Researcher: The target is an ATP-binding protein from Bacillota, or possibly one domain of it: MMICEVDDFRALKAALERMCAALERDAVPENAVFDCKLVASELLSNALRYGGGHAAFAAEKQGGEVVIRVRCANNFRPPDRVECSAVDAECGRGLFLVDALSASRTYSEEDGICVIVRIF

The starting design is a 90-residue minibinder: MTVEEQFEKALAELLWEFEHLKKTHKIADWKFKRIVKAIISGKTSDEDLEFQVDVYEELVKRNPVLSKQLPEQLRKVADLAIEVRRERRQ

Backbone model:
């Protein structure tokens, strides 16, 4: 399991590298590690841009899935579903990519955003 | 040619290339458009922009049906945008 705090872009890059290394050590397939990287990068970028400039970040392999958690400083509640068919690239603040790559996305005030990425 | 003129030319070439490619990967196309919008708006930090281009390049690399020329052109435009920003801060 990997846990850290992210409060600037340099910390964001370091956190993603740590997550990828941890997942690789846990024998997560390369394609799933990359999907996790894409998902986490969008969630953490949102936290820095819109979530108060700080995030608690965790990632862990749990059986056939990777569980990614991001909790923002300001408890911003994300939209439940995002469709970006209408061309606006800022629609959903990057959640289109997250929803496209994940098996599920949930939210709670205590844990923030929780995303499940399947290992295949 | 000034850095600003180089940027404008490179951006025009990039957009022309994107418009004339068949769009076969919805996530990659969405990511490309998001990065271009960030470049034009100027609201994304240099480090965030560089990272977003890195992510796009990796996405294209892992999907061999995608154009390999487009990430190179995007990197060029992003680098020029950063240089223009540095000149304007002087």
């Amino acid at each position: 399991m990997m846990i850290c705090e992210v409060d600037d872009f340099r910390a964001l890059k370091a956190a993603l590298e740590r997550m990828c290394a941890a997942l690789e050590r846990d024998a997560v397939p390369e394609n799933a590690v990359f999907d996790c990287k894409l998902v986490a990068s969008e969630l953490l970028s949102n936290a820095l841009r819109y979530g108060g400039g700080h995030a608690a970040f965790a990632a862990e392999k749990q059986g056939g899935e990777v569980v990614i958690r991001v909790r923002c400083a300001n408890n911003f509640r994300p939209p439940d579903r995002v469709e970006c068919s209408a061309v606006d690239a800022e629609c959903g603040r990057g959640l289109f990519l997250v929803d496209a790559l994940s098996a599920s996305r949930t939210y709670s005030e205590e844990d923030g955003i929780c995303v499940i990425v399947r290992i295949f | 040619m000034t850095v600003e003129e180089q940027f404008e030319k490179a951006l025009a070439e990039l957009l022309w290339e994107f418009e004339h490619l068949k769009k076969t990967h919805k996530i990659a196309d969405w990511k490309f458009k998001r990065i271009v919008k960030a470049i034009i708006s100027g609201k994304t930090s240099d480090e965030d922009l560089e990272f977003q281009v890195d992510v796009y390049e990796e996405l294209v690399k892992r999907n061999p049906v995608l154009s390999k020329q487009l990430p190179e052109q995007l990197r060029k435009v992003a680098d020029l945008a950063i240089e223009v920003r540095r000149e304007r801060r002087q």

What is the site like?

Modeller: It is mostly helical. Hydrophobic target residues, including F9, L12, L16, F34, L38, F96, L97 and L101, lie among charged ones such as K13, E30, K37, E42, R49 and R93. Every structure and outcome here reflects how a prediction model sees the interface, and none is a laboratory measurement. Each mutant is compared with the template, the best design so far. We begin from the starting design, which the model cannot place reliably on the target.

Researcher: What does L59D do, in the binder's third helix?

Modeller: It ranks lower, so L59 stays. The mutation replaces a hydrophobic side chain with a short, charged one, but neither version has a reliable pose, so contacts cannot explain the result.

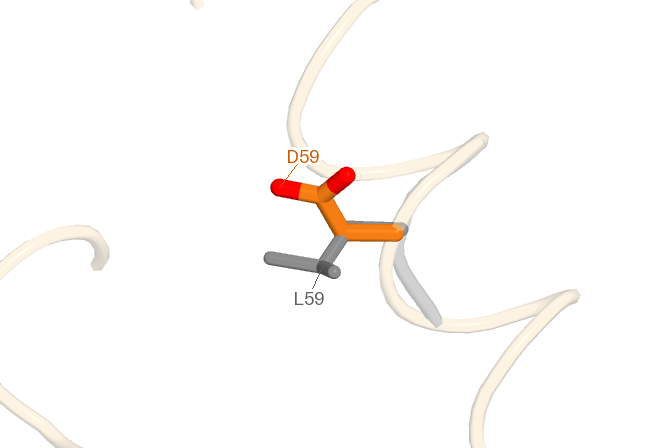
Close-up of L59D with the old binder laid onto the new pose, the old side chain gray and the new one orange; target residues, blue in these close-ups, are too distant to be drawn. Throughout, dashed lines are the polar contacts of just the one model drawn; the description keeps to bonds found in a majority of the models.

Researcher: And L14A, in the first helix?

Modeller: The modelled interface improves greatly, and this mutant becomes the template. The binder now has a defined pose, although A14 makes no consistent contact with the target. The benefit is presumably indirect, perhaps because a smaller side chain changes how the binder's helices fit together.

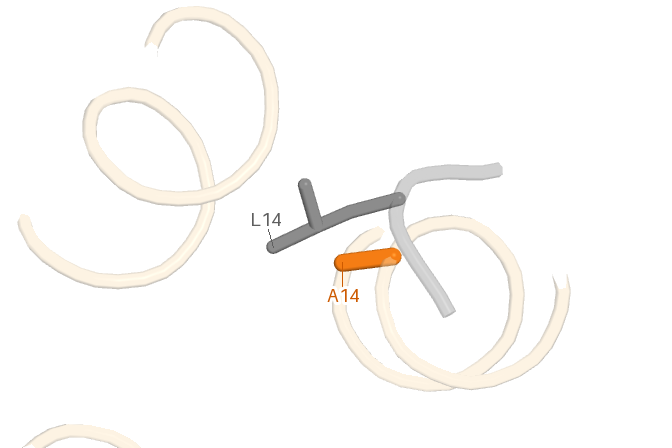
Close-up of L14A, with no target residue near enough to be drawn.

Researcher: What about F51Y, in the third helix?

Modeller: It is far inferior by the score. The binder's F51 nestles against target F9, L12, K13, L16 and S41, while tyrosine loses F9 and S41. Its added hydroxyl probably fits poorly in this largely hydrophobic pocket, so phenylalanine stays.

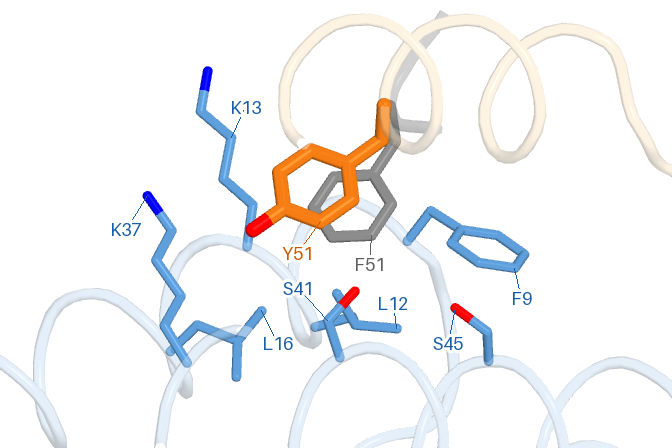
F51Y beside target F9, L12, K13, L16 and S41.

Researcher: How does I27M fare, in the second helix?

Modeller: The predicted effect is strongly negative. Methionine touches the same target residues as isoleucine: L97, A100 and L101. Elsewhere, though, binder W30 loses its contact with target E42, and binder R62 no longer rests against target E30. The branched, stiffer isoleucine may seat the binder better than a flexible chain does, and it is kept.

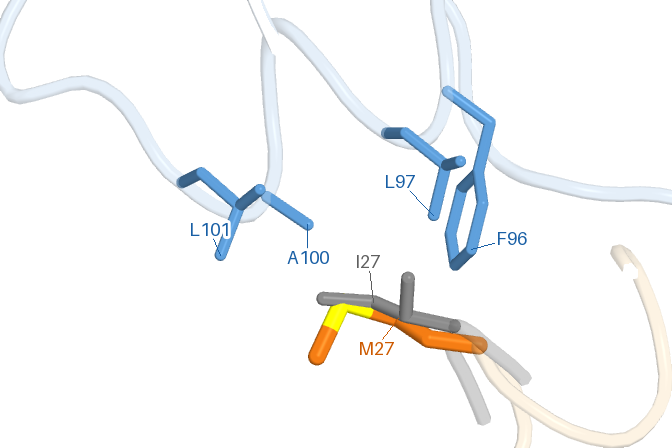
I27M with target F96, L97, A100 and L101.

Researcher: Take R62N, in the third helix.

Modeller: That mutant ranks lower and is set aside. The binder's R62 forms a salt bridge with target E30, hydrogen bonds to its backbone and lies against target F34. The shorter, neutral asparagine retains only F34, so losing E30 is the likely cost.

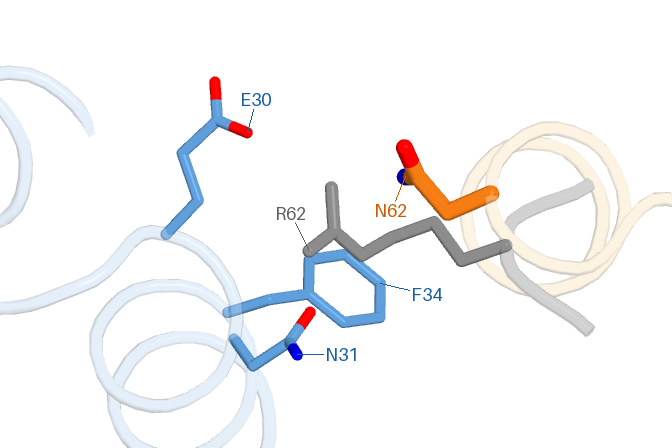
R62N near target E30, N31 and F34.

Researcher: What happens with D48L, in the same helix?

Modeller: The modelled interface deteriorates sharply. The binder's D48 touches target F9 and forms a salt bridge with target R49, whereas the leucine mutant has no dependable pose. Leucine might seem suited to an aromatic neighbour, but the charge pairing appears to matter more. D48 stays.

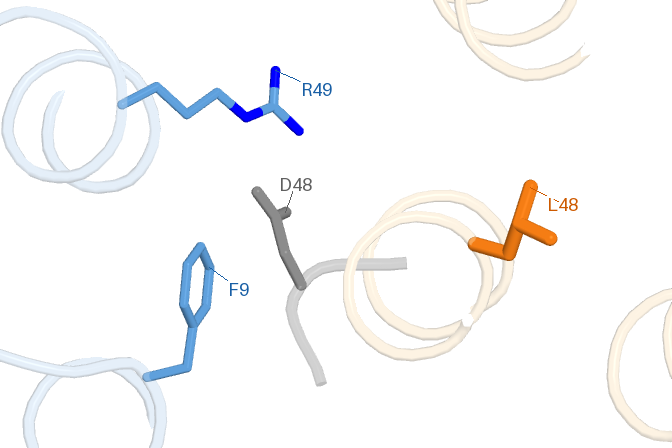
D48L laid onto the earlier design's pose, with target F9 and R49.

Researcher: And its neighbour, with E47D?

Modeller: It is superior by the score and joins L14A in the template. The binder's E47 leans on target F9, while aspartate, with the same charge on a shorter chain, only grazes it. No new contact accounts for the gain, though the shorter chain may be easier to accommodate here.

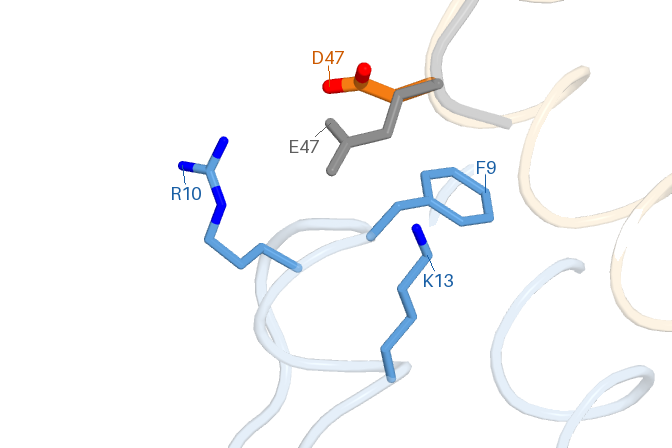
E47D with target F9, R10 and K13.

Researcher: What does K33L do, in the second helix?

Modeller: It ranks much lower, so lysine remains. The binder's K33 has no lasting contact with the target, yet with leucine the model can no longer settle on a pose. The contacts leave this unexplained.

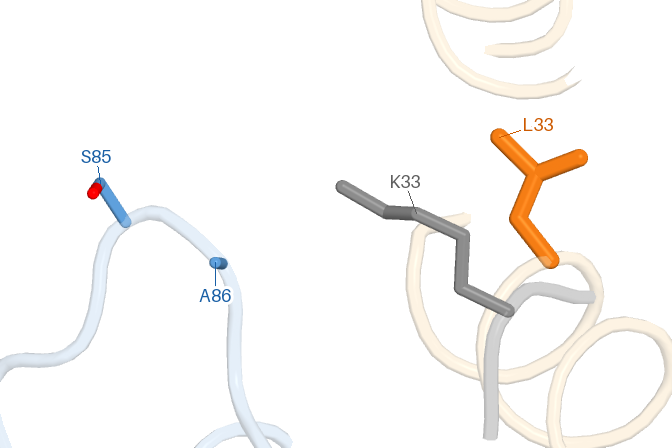
K33L laid onto the earlier design's pose, near target S85 and A86.

Researcher: How about R62L?

Modeller: The predicted effect is large and negative. In the template, R62 pairs with target E30 and touches target F34, and with leucine the pose becomes uncertain. Leucine can offer neither a charge nor a side-chain hydrogen bond, which suggests that hydrophobic contact alone is insufficient here. The template is unchanged.

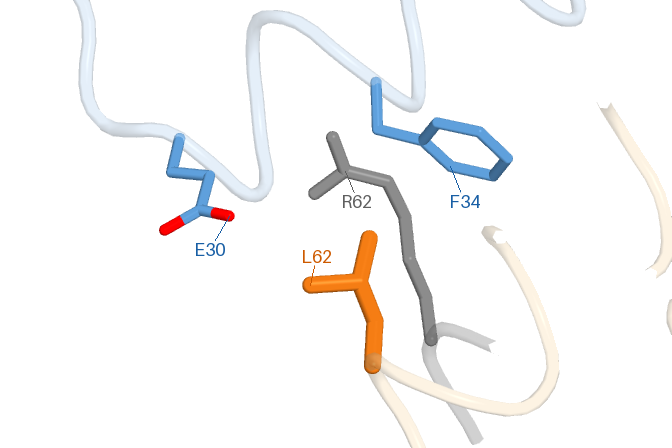
R62L with target E30 and F34.

Researcher: And R34K, in the binder's second helix?

Modeller: By the score it is far inferior. The binder's R34 lies against target R93 and close to the like charge of target R49. Lysine gains a salt bridge with target E42, but it remains near R49 and loses R93. That lost contact may outweigh the new charge pair, and the mutation is dropped.

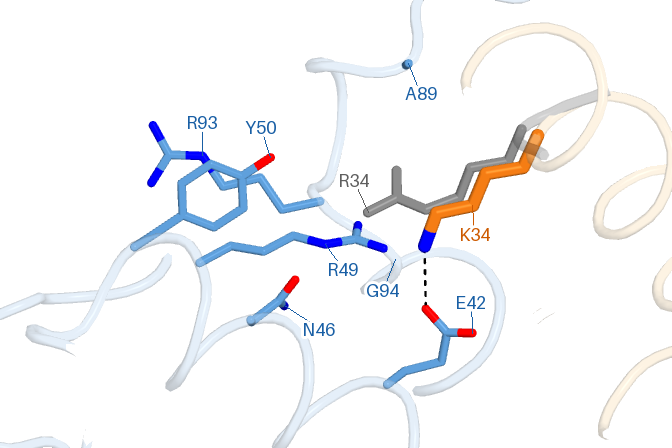
R34K among target E42, R49 and R93.

Researcher: What comes of Q52N, in the third helix?

Modeller: The modelled interface deteriorates markedly, so Q52 stays. Glutamine hydrogen bonds to target S45, whereas asparagine only brushes target E42 and R49. It carries the same amide on a chain one carbon shorter, apparently too short to make that bond.

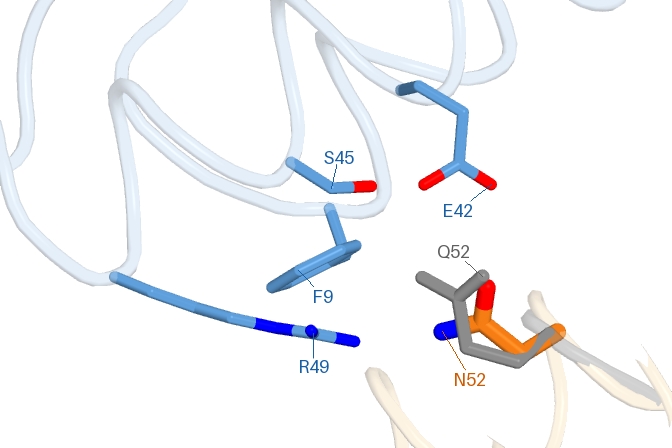
Q52N with target E42, S45 and R49.

Researcher: What about K31R, in the second helix?

Modeller: This mutant ranks far lower. The binder's K31 forms a salt bridge with target E42, and arginine leaves the binder without a reliable placement. The charge is the same, so the bulk or geometry of arginine's tip is the more likely problem. Lysine is retained.

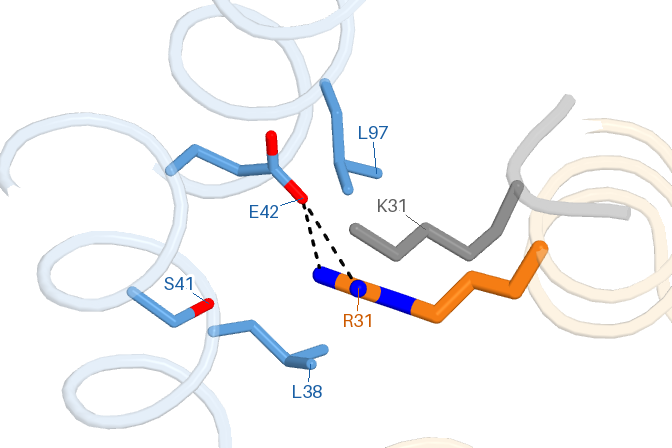
K31R with target L38, S41, E42 and L97.

Researcher: How do W30H and R62F do together?

Modeller: Their predicted effect is strongly negative, and neither is kept. The binder's W30, in the second helix, spreads over target E42, V87, G94, F96 and L97, while histidine reaches only F96. Phenylalanine at binder position 62 holds on to neither target E30 nor F34. Binder E58 also loses its salt bridge with target K37. With losses at both positions, the blame cannot be assigned to either mutation alone.

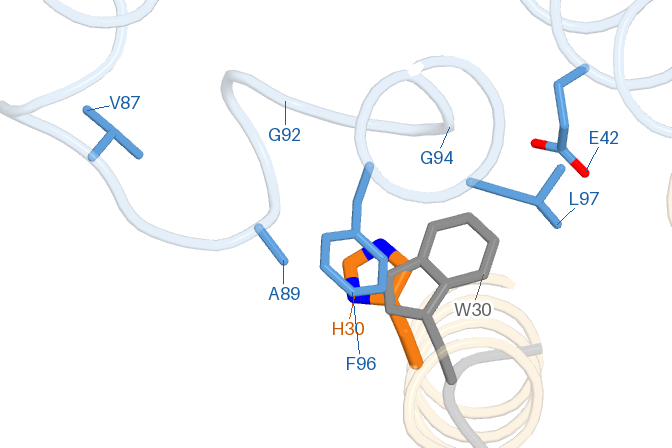
W30H with target E42, V87, G94, F96 and L97.

Researcher: And R62Y on its own?

Modeller: It is inferior by the score, so the template stands. Tyrosine keeps the contact with target F34, touches target N31 and hydrogen bonds to its backbone, but gives up the salt bridge with target E30. Binder D47 gains contact with target F9, while binder L59 loses target F34. Like asparagine, tyrosine costs less than leucine, hinting that a polar group is useful here.

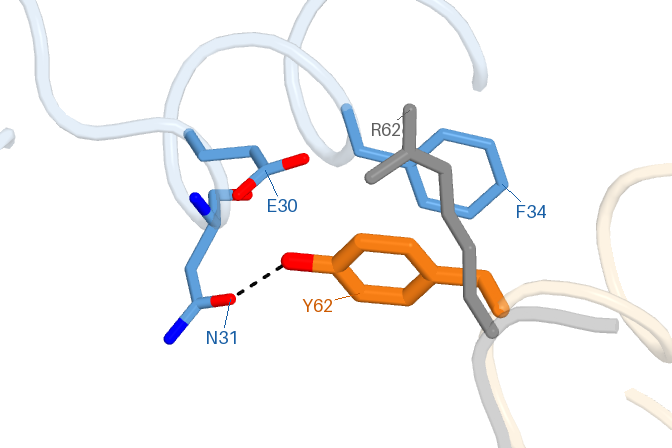
R62Y with target E30, N31 and F34.

Researcher: What about K26N with E58K?

Modeller: The modelled interface deteriorates severely, and both are discarded. In the template, binder K26 in the second helix just skims target F96, while E58 in the third touches target F34 and pairs with target K37. The double mutant has no trustworthy pose. Placing a positive charge opposite K37 is a plausible cause, but K26N may contribute too.

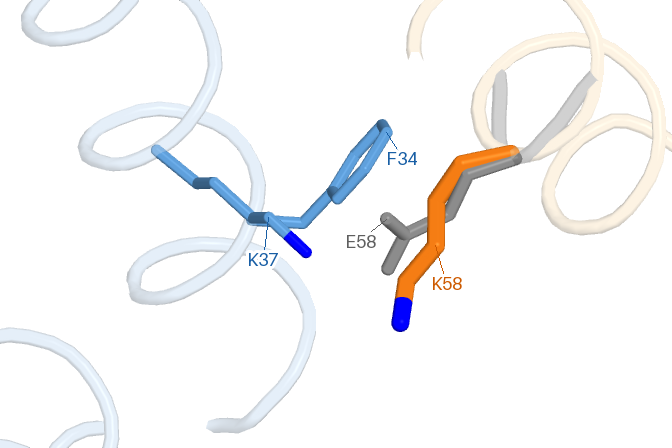
E58K laid onto the earlier design's pose, with target F34 and K37.

Researcher: How does W30A fare?

Modeller: It ranks much lower. Alanine still touches target F96 and L97 but loses E42, V87 and G94. As this mutation comes alone, it points to the value of tryptophan's broad ring system in covering this surface. W30 stays.

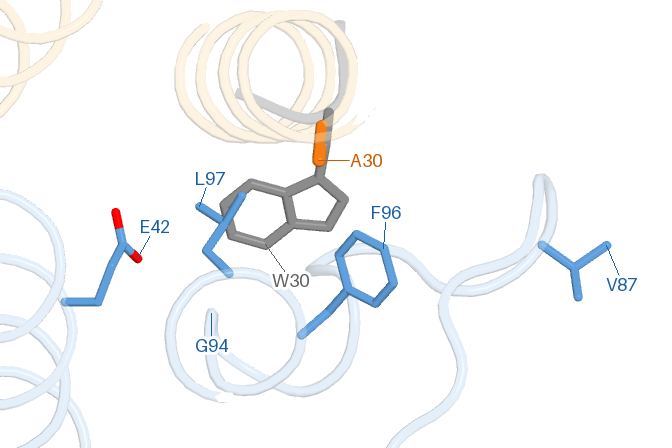
W30A with target E42, V87, G94, F96 and L97.

Researcher: What happens with R34D and R62H together?

Modeller: The predicted effect is positive, and both enter the template. Binder D34 keeps the contact with target R93 that lysine lost, and adds a salt bridge to it. The repulsion with target R49 disappears, although D34 now sits near the like charge of target E42.

Binder H62 trades arginine's salt bridge for hydrogen bonds to target E30 and N31, while still resting on target F34. Elsewhere, binder D47 gains contact with target F9, binder W30 loses target E42, and binder L59 loses target F34. Both mutations make chemical sense, but neither appears alone, so the credit belongs to the pair.

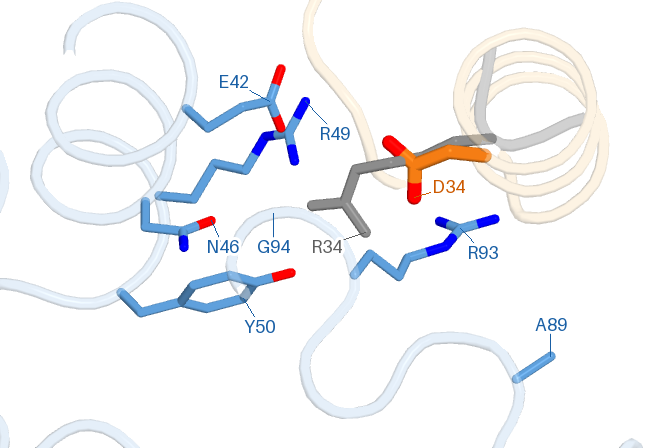
R34D among target E42, R49 and R93.

Researcher: And A38S with Q52R?

Modeller: That pair is far inferior by the score and is not adopted. Binder A38, in the second helix, lightly touches target R93, and serine makes no stable contact. Binder R52 gives up glutamine's hydrogen bond to target S45 and pairs with target E90, but presses against the positively charged target R49.

The pose shifts as well. Binder D47 gains a salt bridge with target R10, while binder I27 loses target A100 and L101, and binder W30 loses target G94. The new charge pairs seem not to repay those losses, though the mutations' separate effects are unknown.

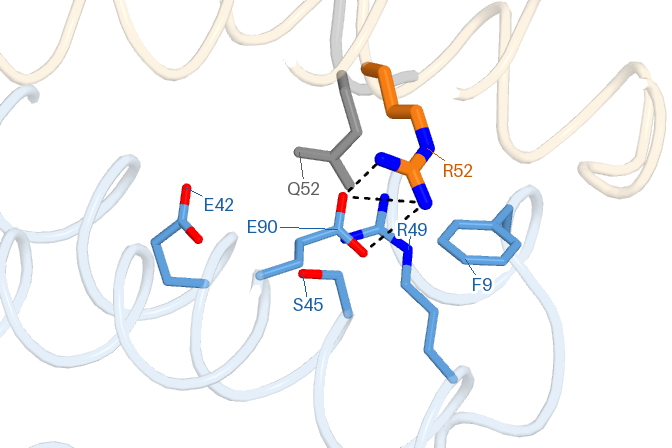
Q52R with target E42, S45, R49 and E90.

Researcher: What does W30V do?

Modeller: The modelled interface deteriorates greatly. In this template, binder W30 covers target R93, G94, F96 and L97, and valine retains only R93. The binder moves, bringing its W16 against target N31 and its H20 against target F34, with a hydrogen bond to target D35. Binder D34 leaves the like charge of target E42, but the hydrogen bonds from binder Q52 to target S45 and from binder H62 to target E30 are lost. As with alanine, a small side chain seems unable to do tryptophan's job, so W30 stays.

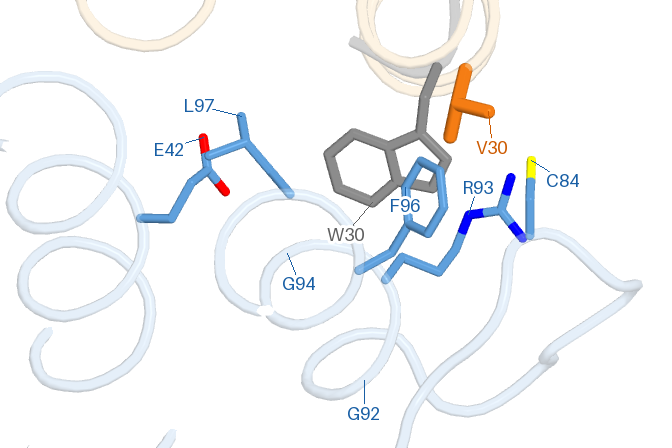
W30V with target R93, G94, F96 and L97.

Researcher: Which design is best overall?

Modeller: The one carrying L14A, R34D, E47D and R62H. It ranks far higher than the start and has a confidently predicted interface, though whether it really binds is unknown.

Its sequence is: MTVEEQFEKALAEALWEFEHLKKTHKIADWKFKDIVKAIISGKTSDDDLEFQVDVYEELVKHNPVLSKQLPEQLRKVADLAIEVRRERRQ

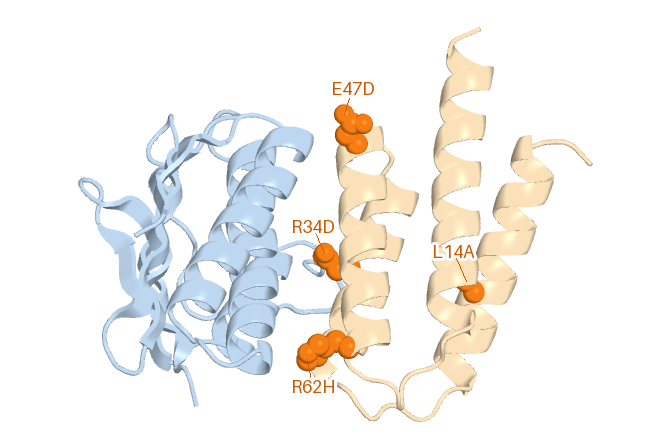
The whole final complex, with the target pale blue, the binder pale orange and the side chains that differ from the start as orange spheres.

Researcher: So what does this target want from a binder?

Modeller: The predictions favor closely fitted hydrophobic side chains on the binder's second and third helices. Binder F51 fills the pocket around target F9, L12 and L16. Binder I27 meets target L97, A100 and L101, the large binder W30 covers target R93, G94, F96 and L97, and binder L59 rests on target L38.

Around these, they favor complementary charges: binder K31 with target E42, and binder D34, D48, D54 and E58 with target R93, R49, K13 and K37, respectively. Binder Q52 has the reach to bond with target S45, and binder H62 bonds with target E30 and N31, although D34 and H62 are supported only as a pair. Alanine at binder position 14 and the shorter acid at 47 are also preferred, for reasons the contacts do not reveal.

The predictions argue against shrinking binder W30, adding a hydroxyl to F51, or putting leucine at binder positions 33, 48 or 62. They also warn against trusting conservative swaps, since I27M, K31R, R34K and Q52N all rank far lower. At this site, a side chain's length and shape appear to count alongside its charge.